Student: A lone arginine stands among the isoleucines of the last helix of our target, the cell division protein ZapA from Alphaproteobacteria. What suits a 92-residue minibinder lying along that helix?

The target sequence: MANVIVKFNKQEYHLACQDGEGDRLAKLAEYVNSKAGQIAKAMGSVSDIRLLLMTAILLADELDEARDGKPMAEKSTQDNVDSLEKTIAHTIKRIEDITRQVEAEG

The starting binder: STPKERAIRNIAELDETLGSLIEQVGAHKQQAETEGDKKLLRQAQHSIRLLMILLNKHERSIDIALAKDPTAELRYAKRLVQKFKAEVRAMQ

Computed backbone of the complex, before any changes:
């Protein structure tokens, strides 16, 4: 068991975590605190509890956009677009080879 | 086969590939528009720009080949690449 000190809205919290997880927890906490800072700057003075709620809602919105807003069909469509871009790039190289063949041949 | 004969054959084989690519990119753009997916739309637009680059390079190879040996096969390839460019421009 390890302890990590994290910061939220200018206060420090001691969190327990599994050995080897401290760096990840610190990184996540820094992200959360950064979001809270942006909200506090935009909204002016709010209570700590209200700031935490707004931060949680913002993070839930980001999660929903990242997961629940991307059905299986969207992921499959994205993979198809990536494959097409690779095929187009390979075809461009093939055309450049043909151009060299035509320029070199009389 | 000679390098010249190989180049003409490769040009003809590319025409089938290009038709399929244009069809698939057009379908992806239409799907992105229907779903309102801005990220997929930007990616489809990028593919359309790449297709235009591809078609310009293909037309250049056909023009070089035509200048050296104006065959019926190459004249057909020229008309087809012009048709493909018009189709891709309509997607933009």

Tutor: All the structures and effects we discuss are computed predictions, untested by experiment. Residues we name up to position 68 are the binder's, and higher numbers are the target's. Each round is compared with the current lead, initially the starting binder.

Student: Arg60, in the binder's second helix, forms a salt bridge with target Glu103. Is binding gained or reduced with R60P?

Tutor: Reduced, by prediction, and no reliable pose emerges. Proline removes the charge and probably disrupts the helix.

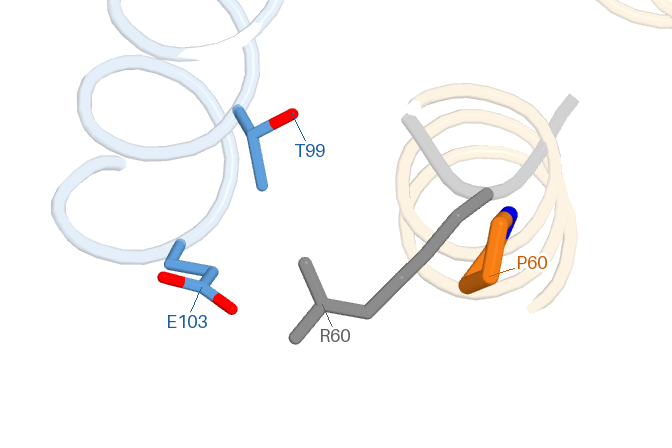
R60P overlaid on the earlier pose near target Thr99 and Glu103, with the old side chain gray, the new orange and target residues blue. In every panel, a dashed line is a polar contact in that particular model; the discussion ignores those that don't recur across predictions.

Student: First-helix Ile11 grazes target Ile98, while second-helix Gln43 hydrogen-bonds to Gln78 and rests on Val81. True or false: I11E with Q43M strengthens binding.

Tutor: False; predicted binding gets weaker, and the pose is uncertain. Losing the hydrogen bond or putting a charge near isoleucine could each be responsible.

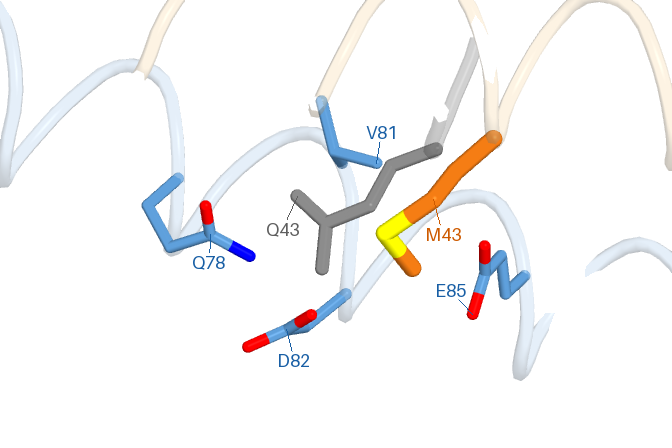
Q43M overlaid near target Gln78 and Val81.

Student: Leu54, in the second helix, lies against target Thr91, Ile92 and Ile95. What does L54R do to binding?

Tutor: It weakens predicted binding. The new contacts are unclear, but a long, charged side chain probably fits this largely nonpolar patch poorly.

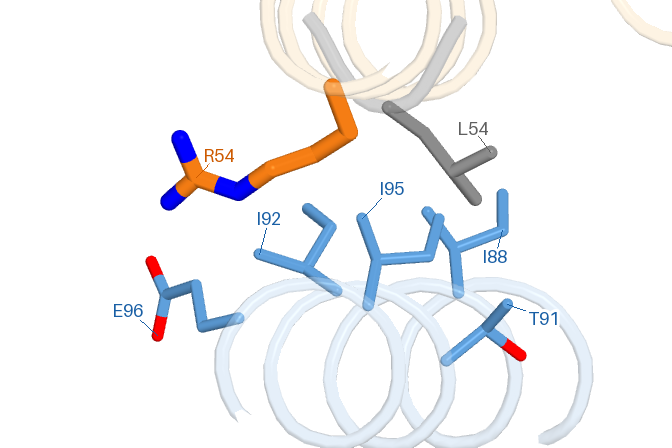
L54R overlaid near target Thr91, Ile92 and Ile95.

Student: Second-helix Lys68 hydrogen-bonds to the backbone of target Val102 and Glu103 and touches Gly106. Would K68S tighten or loosen the grip?

Tutor: Neither, likely. Serine makes no lasting contact, and binder His28 leaves target Leu84, so those interactions appear dispensable in the model.

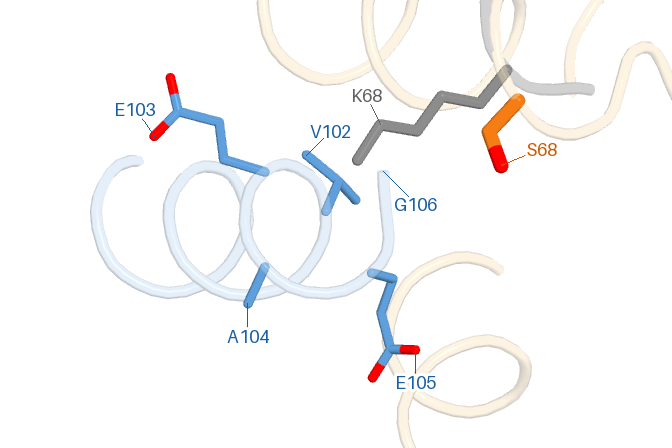
K68S near target Val102, Glu103 and Gly106.

Student: In the same helix, Ser61 skims target Ile98, Thr99 and Val102, and Ile64 meets Val102 and Glu103. Predict the consequence of S61D with I64F for target engagement.

Tutor: Probably weaker engagement, with no dependable pose. A carboxylate beside nonpolar residues could be costly, as could a bulky ring.

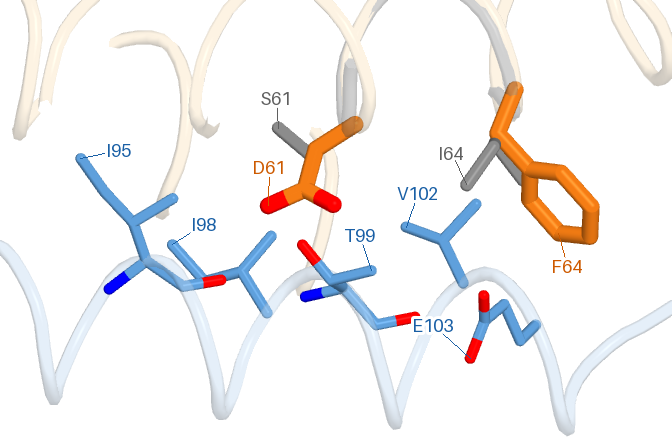
S61D and I64F overlaid near target Ile98, Thr99, Val102 and Glu103.

Student: In the first helix, Pro3 touches target Glu105 and Gln24 touches Leu84. Is binding impaired by P3R with Q24R?

Tutor: No, it's predicted to be preserved, though the pose is too doubtful to say what either arginine does. Neither is kept.

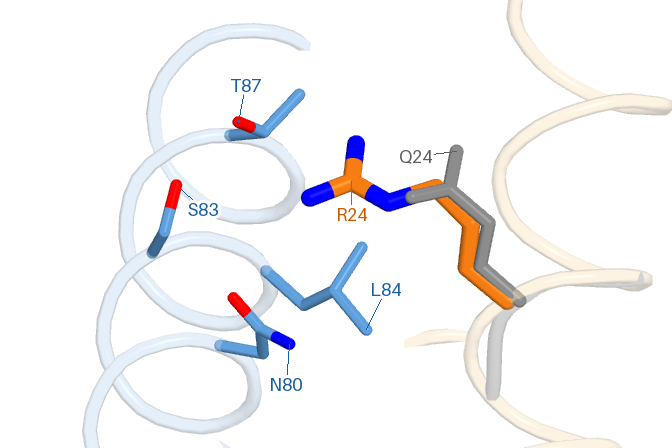
Q24R overlaid near target Asn80 and Leu84.

Student: Second-helix Leu51 sits against target Ile88. Is binding gained or reduced with L51P?

Tutor: Reduced, the model suggests, without settling on a pose. Proline lacks the backbone hydrogen a helix needs and probably sacrifices the leucine's packing too.

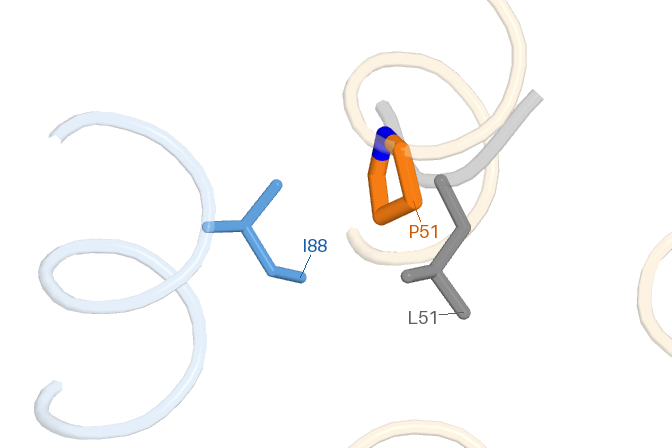
L51P overlaid near target Ile88.

Student: Asp37, in a binder loop, lies close to the like charge of target Glu74. True or false: D37Y strengthens binding.

Tutor: False; computed binding gets weaker, and the placement is unreliable. Removing a repulsion should help, so the contacts don't explain this.

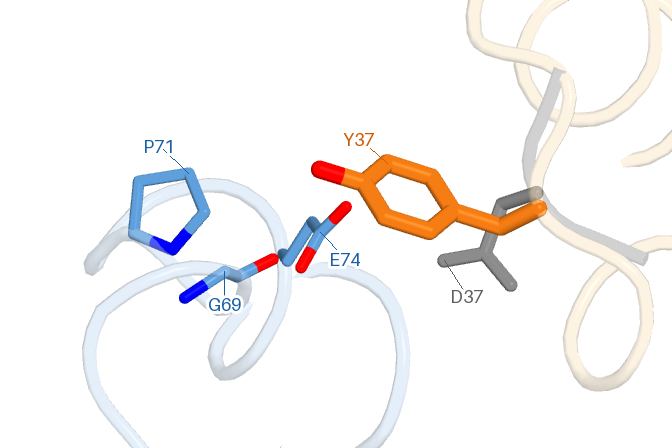
D37Y overlaid near target Pro71 and Glu74.

Student: First-helix Leu14 contacts the target's Arg94, Ile95 and Ile98. What does L14F do to binding?

Tutor: Nothing notable; predicted binding holds steady. The ring also reaches Thr91, and binder Lys57 settles against Glu96, but Leu40 loses Thr77. The gains and loss may offset each other.

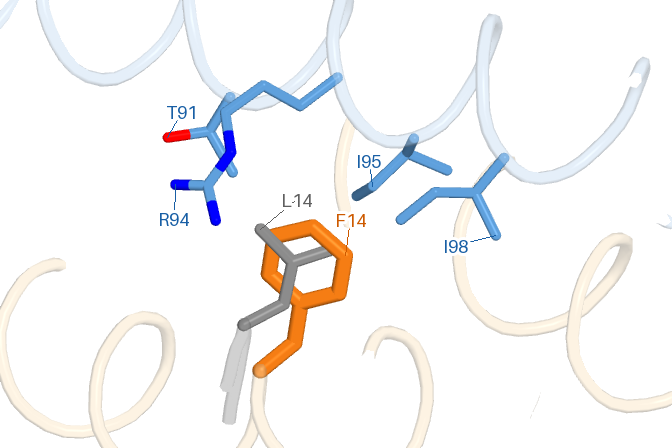
L14F beside target Thr91, Arg94, Ile95 and Ile98.

Student: Back to Ile64, against target Val102 and Glu103. Would I64F alone tighten or loosen the grip?

Tutor: Loosen it, by prediction, leaving no clear pose. The ring may be too large here. It could account for the earlier paired result, so the effect of S61D remains unknown.

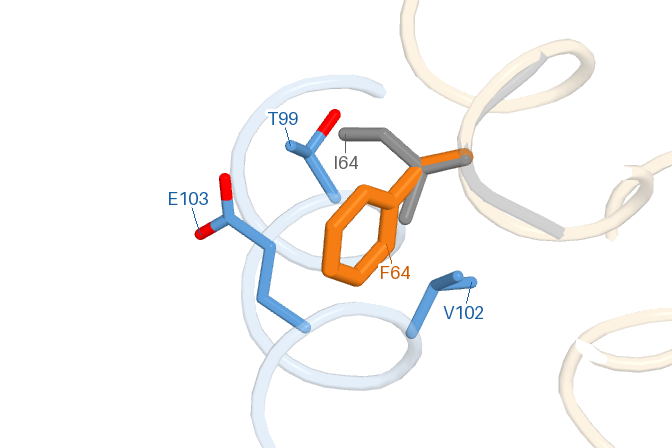
I64F overlaid near target Val102 and Glu103.

Student: Leu54 still faces target Thr91, Ile92 and Ile95. Predict the consequence of L54F for engagement.

Tutor: Probably weaker engagement, with the geometry unresolved. Phenylalanine is nonpolar yet loses out as arginine does, which suggests limited room.

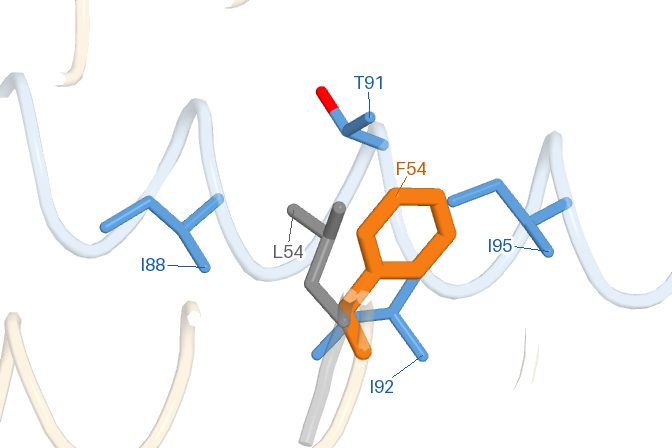
L54F overlaid near target Thr91, Ile92 and Ile95.

Student: Ser61 only brushes target Ile98, Thr99 and Val102. Is binding impaired by S61L?

Tutor: Not at all; predicted binding is greatly enhanced, and this becomes the current lead. Leucine packs against all three and Ile95, probably burying nonpolar surface that the small, polar serine leaves uncovered. Among other shifts, binder Arg6 gains a salt bridge to Glu105, while Ile64 loses Val102.

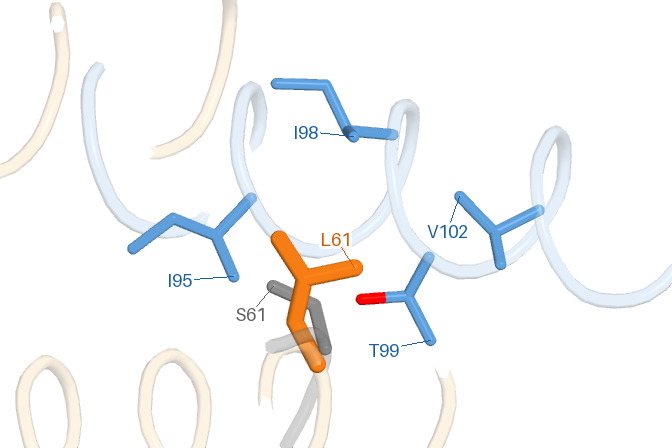
S61L beside target Ile95, Ile98, Thr99 and Val102.

Student: Second-helix Ile53 hardly reaches target Ile92, and Lys68 now touches Val102 and hydrogen-bonds to the backbone of Gly106. Is binding gained or reduced with I53Y plus K68L?

Tutor: Sharply reduced in the prediction. Tyr53 meets Ile92 and Leu68 meets Gly106, but the hydrogen bond goes, Leu51 loses Ile88, and Lys57 stops packing against Ile92 and Glu96. Tyrosine may displace its neighbours, though neither substitution is isolated.

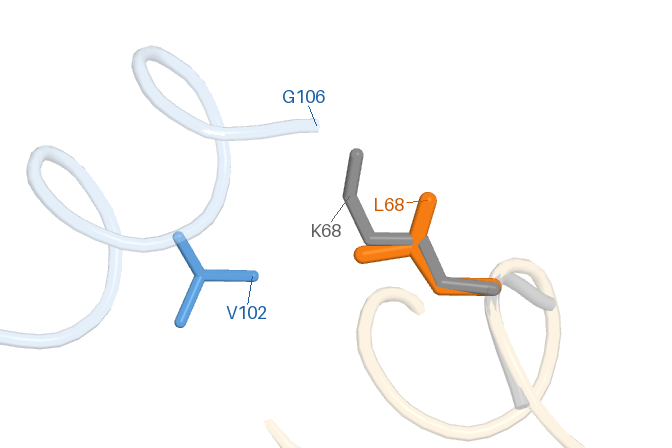
K68L near target Val102 and Gly106, with the old binder laid onto the new pose.

Student: In the current lead, Leu54 touches target Ile88, Thr91, Ile92 and Ile95. True or false: L54A strengthens binding.

Tutor: True, modelled binding improves, and L54A joins S61L in the current lead. Alanine keeps only Ile92, which binder Ile53 now also packs against, while His58 and Leu61 lose Ile95. A small residue may let the helices settle together more comfortably, consistent with both larger replacements faring worse.

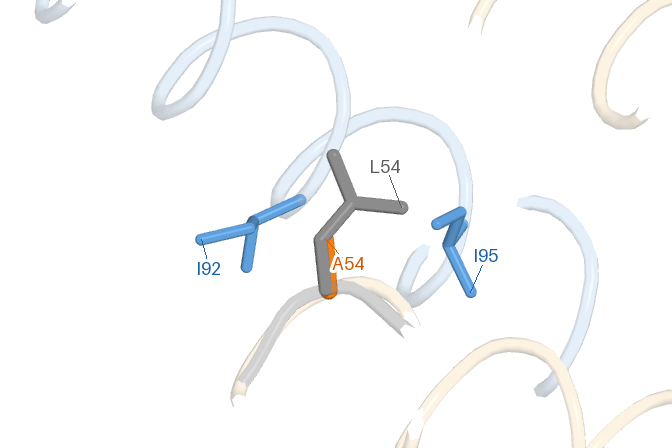
L54A near target Ile92 and Ile95, with the old binder laid onto the new pose.

Student: First-helix His28 rests on target Val81, and second-helix Ser47 grazes Glu85 and Ile88. What does H28V with S47L do to binding?

Tutor: It strengthens predicted binding, so both are carried forward. Leu47 covers Leu84, Glu85 and Ile88, whereas Val28 makes only glancing contact. Binder His46 trades packing on Glu85 for a hydrogen bond, and Val25 and Leu50 lose some packing. Leucine's added coverage is a plausible cause, but the credit belongs to the pair.

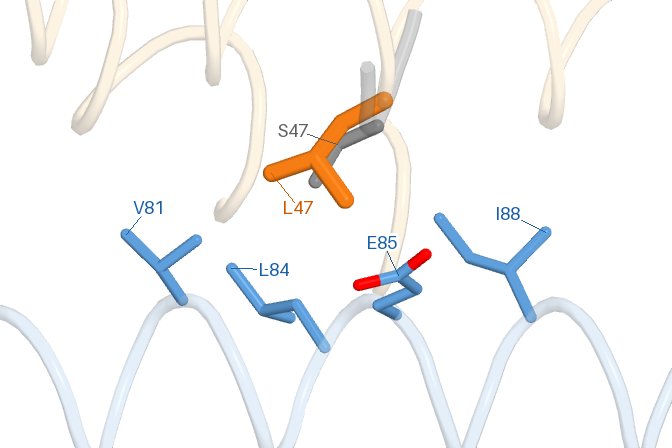
S47L beside target Leu84, Glu85 and Ile88.

Student: First-helix Val25 just brushes target Leu84 and Ile88. Would V25A tighten or loosen the grip?

Tutor: Neither, the model suggests, so valine stays. Alanine still grazes Leu84, and such a marginal position probably has little to lose.

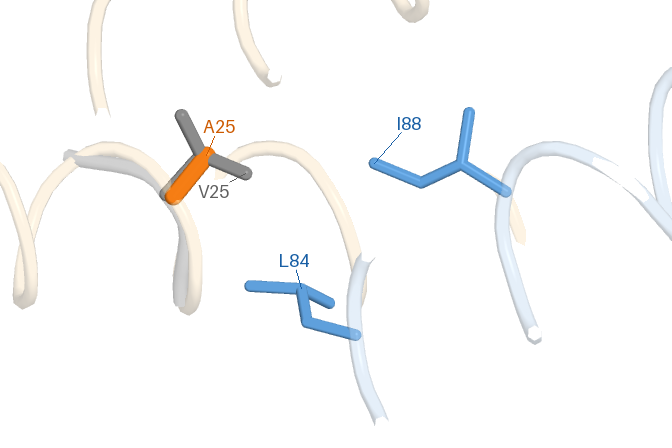
V25A near target Leu84 and Ile88.

Student: First-helix Asn10 lies on target Ile98, and second-helix His58 skims Ile95. Is binding impaired by N10D with H58L?

Tutor: No, it's expected to be preserved, and the current lead stands. Asp10 keeps Ile98 and adds a salt bridge to Arg94, while Leu58 still only skims Ile95. The bridge may merely repay the cost of pulling water off its charges.

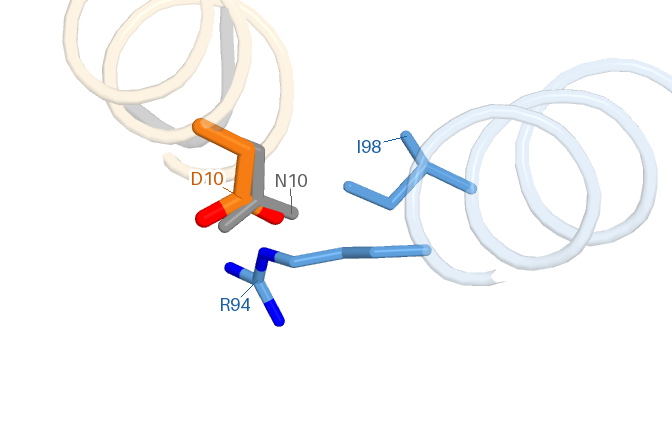
N10D beside target Arg94 and Ile98.

Student: Which design is best overall?

Tutor: The one carrying H28V, S47L, L54A and S61L, predicted to bind far better than the start, with a confidently modelled interface.

Its sequence: STPKERAIRNIAELDETLGSLIEQVGAVKQQAETEGDKKLLRQAQHLIRLLMIALNKHERLIDIALAKDPTAELRYAKRLVQKFKAEVRAMQ

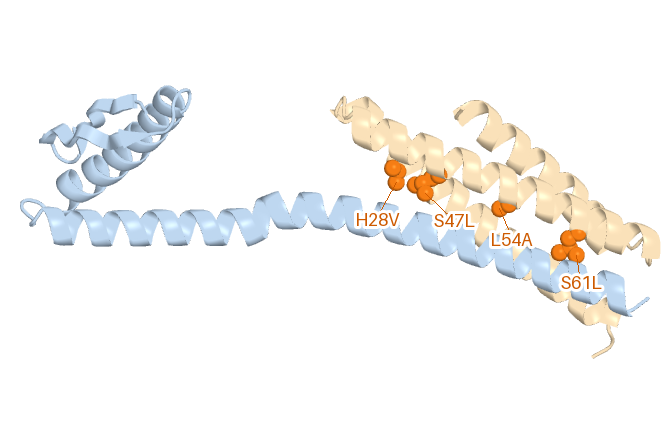
The final complex, with the target pale blue, the binder pale orange and side chains that differ from the start as orange spheres.

Student: So what does this target want from a binder?

Tutor: The predictions favor aliphatic side chains sized to fit the target's nonpolar stripe of Leu84, Ile88, Ile92, Ile95, Ile98 and Val102. Leucine at binder position 61 has the clearest support, and position 54 does best with a small alanine. Leucine at 47 is favored together with valine at 28, joining Leu21, Leu50 and Leu51 around target Ile88.

Polar partners flank that stripe. Binder Arg6, Glu13, Lys57 and Arg60 pair with target Glu105, Arg94, Glu96 and Glu103 respectively, while Gln43 and His46 hydrogen-bond to Gln78 and Glu85, though the worth of each is unresolved.

The predictions disfavor proline at helical positions 51 and 60, bulk at 54, phenylalanine at 64, tyrosine at 37, and the pairs I11E with Q43M and I53Y with K68L. They favor filling uncovered nonpolar surface while leaving room where the helices seem crowded.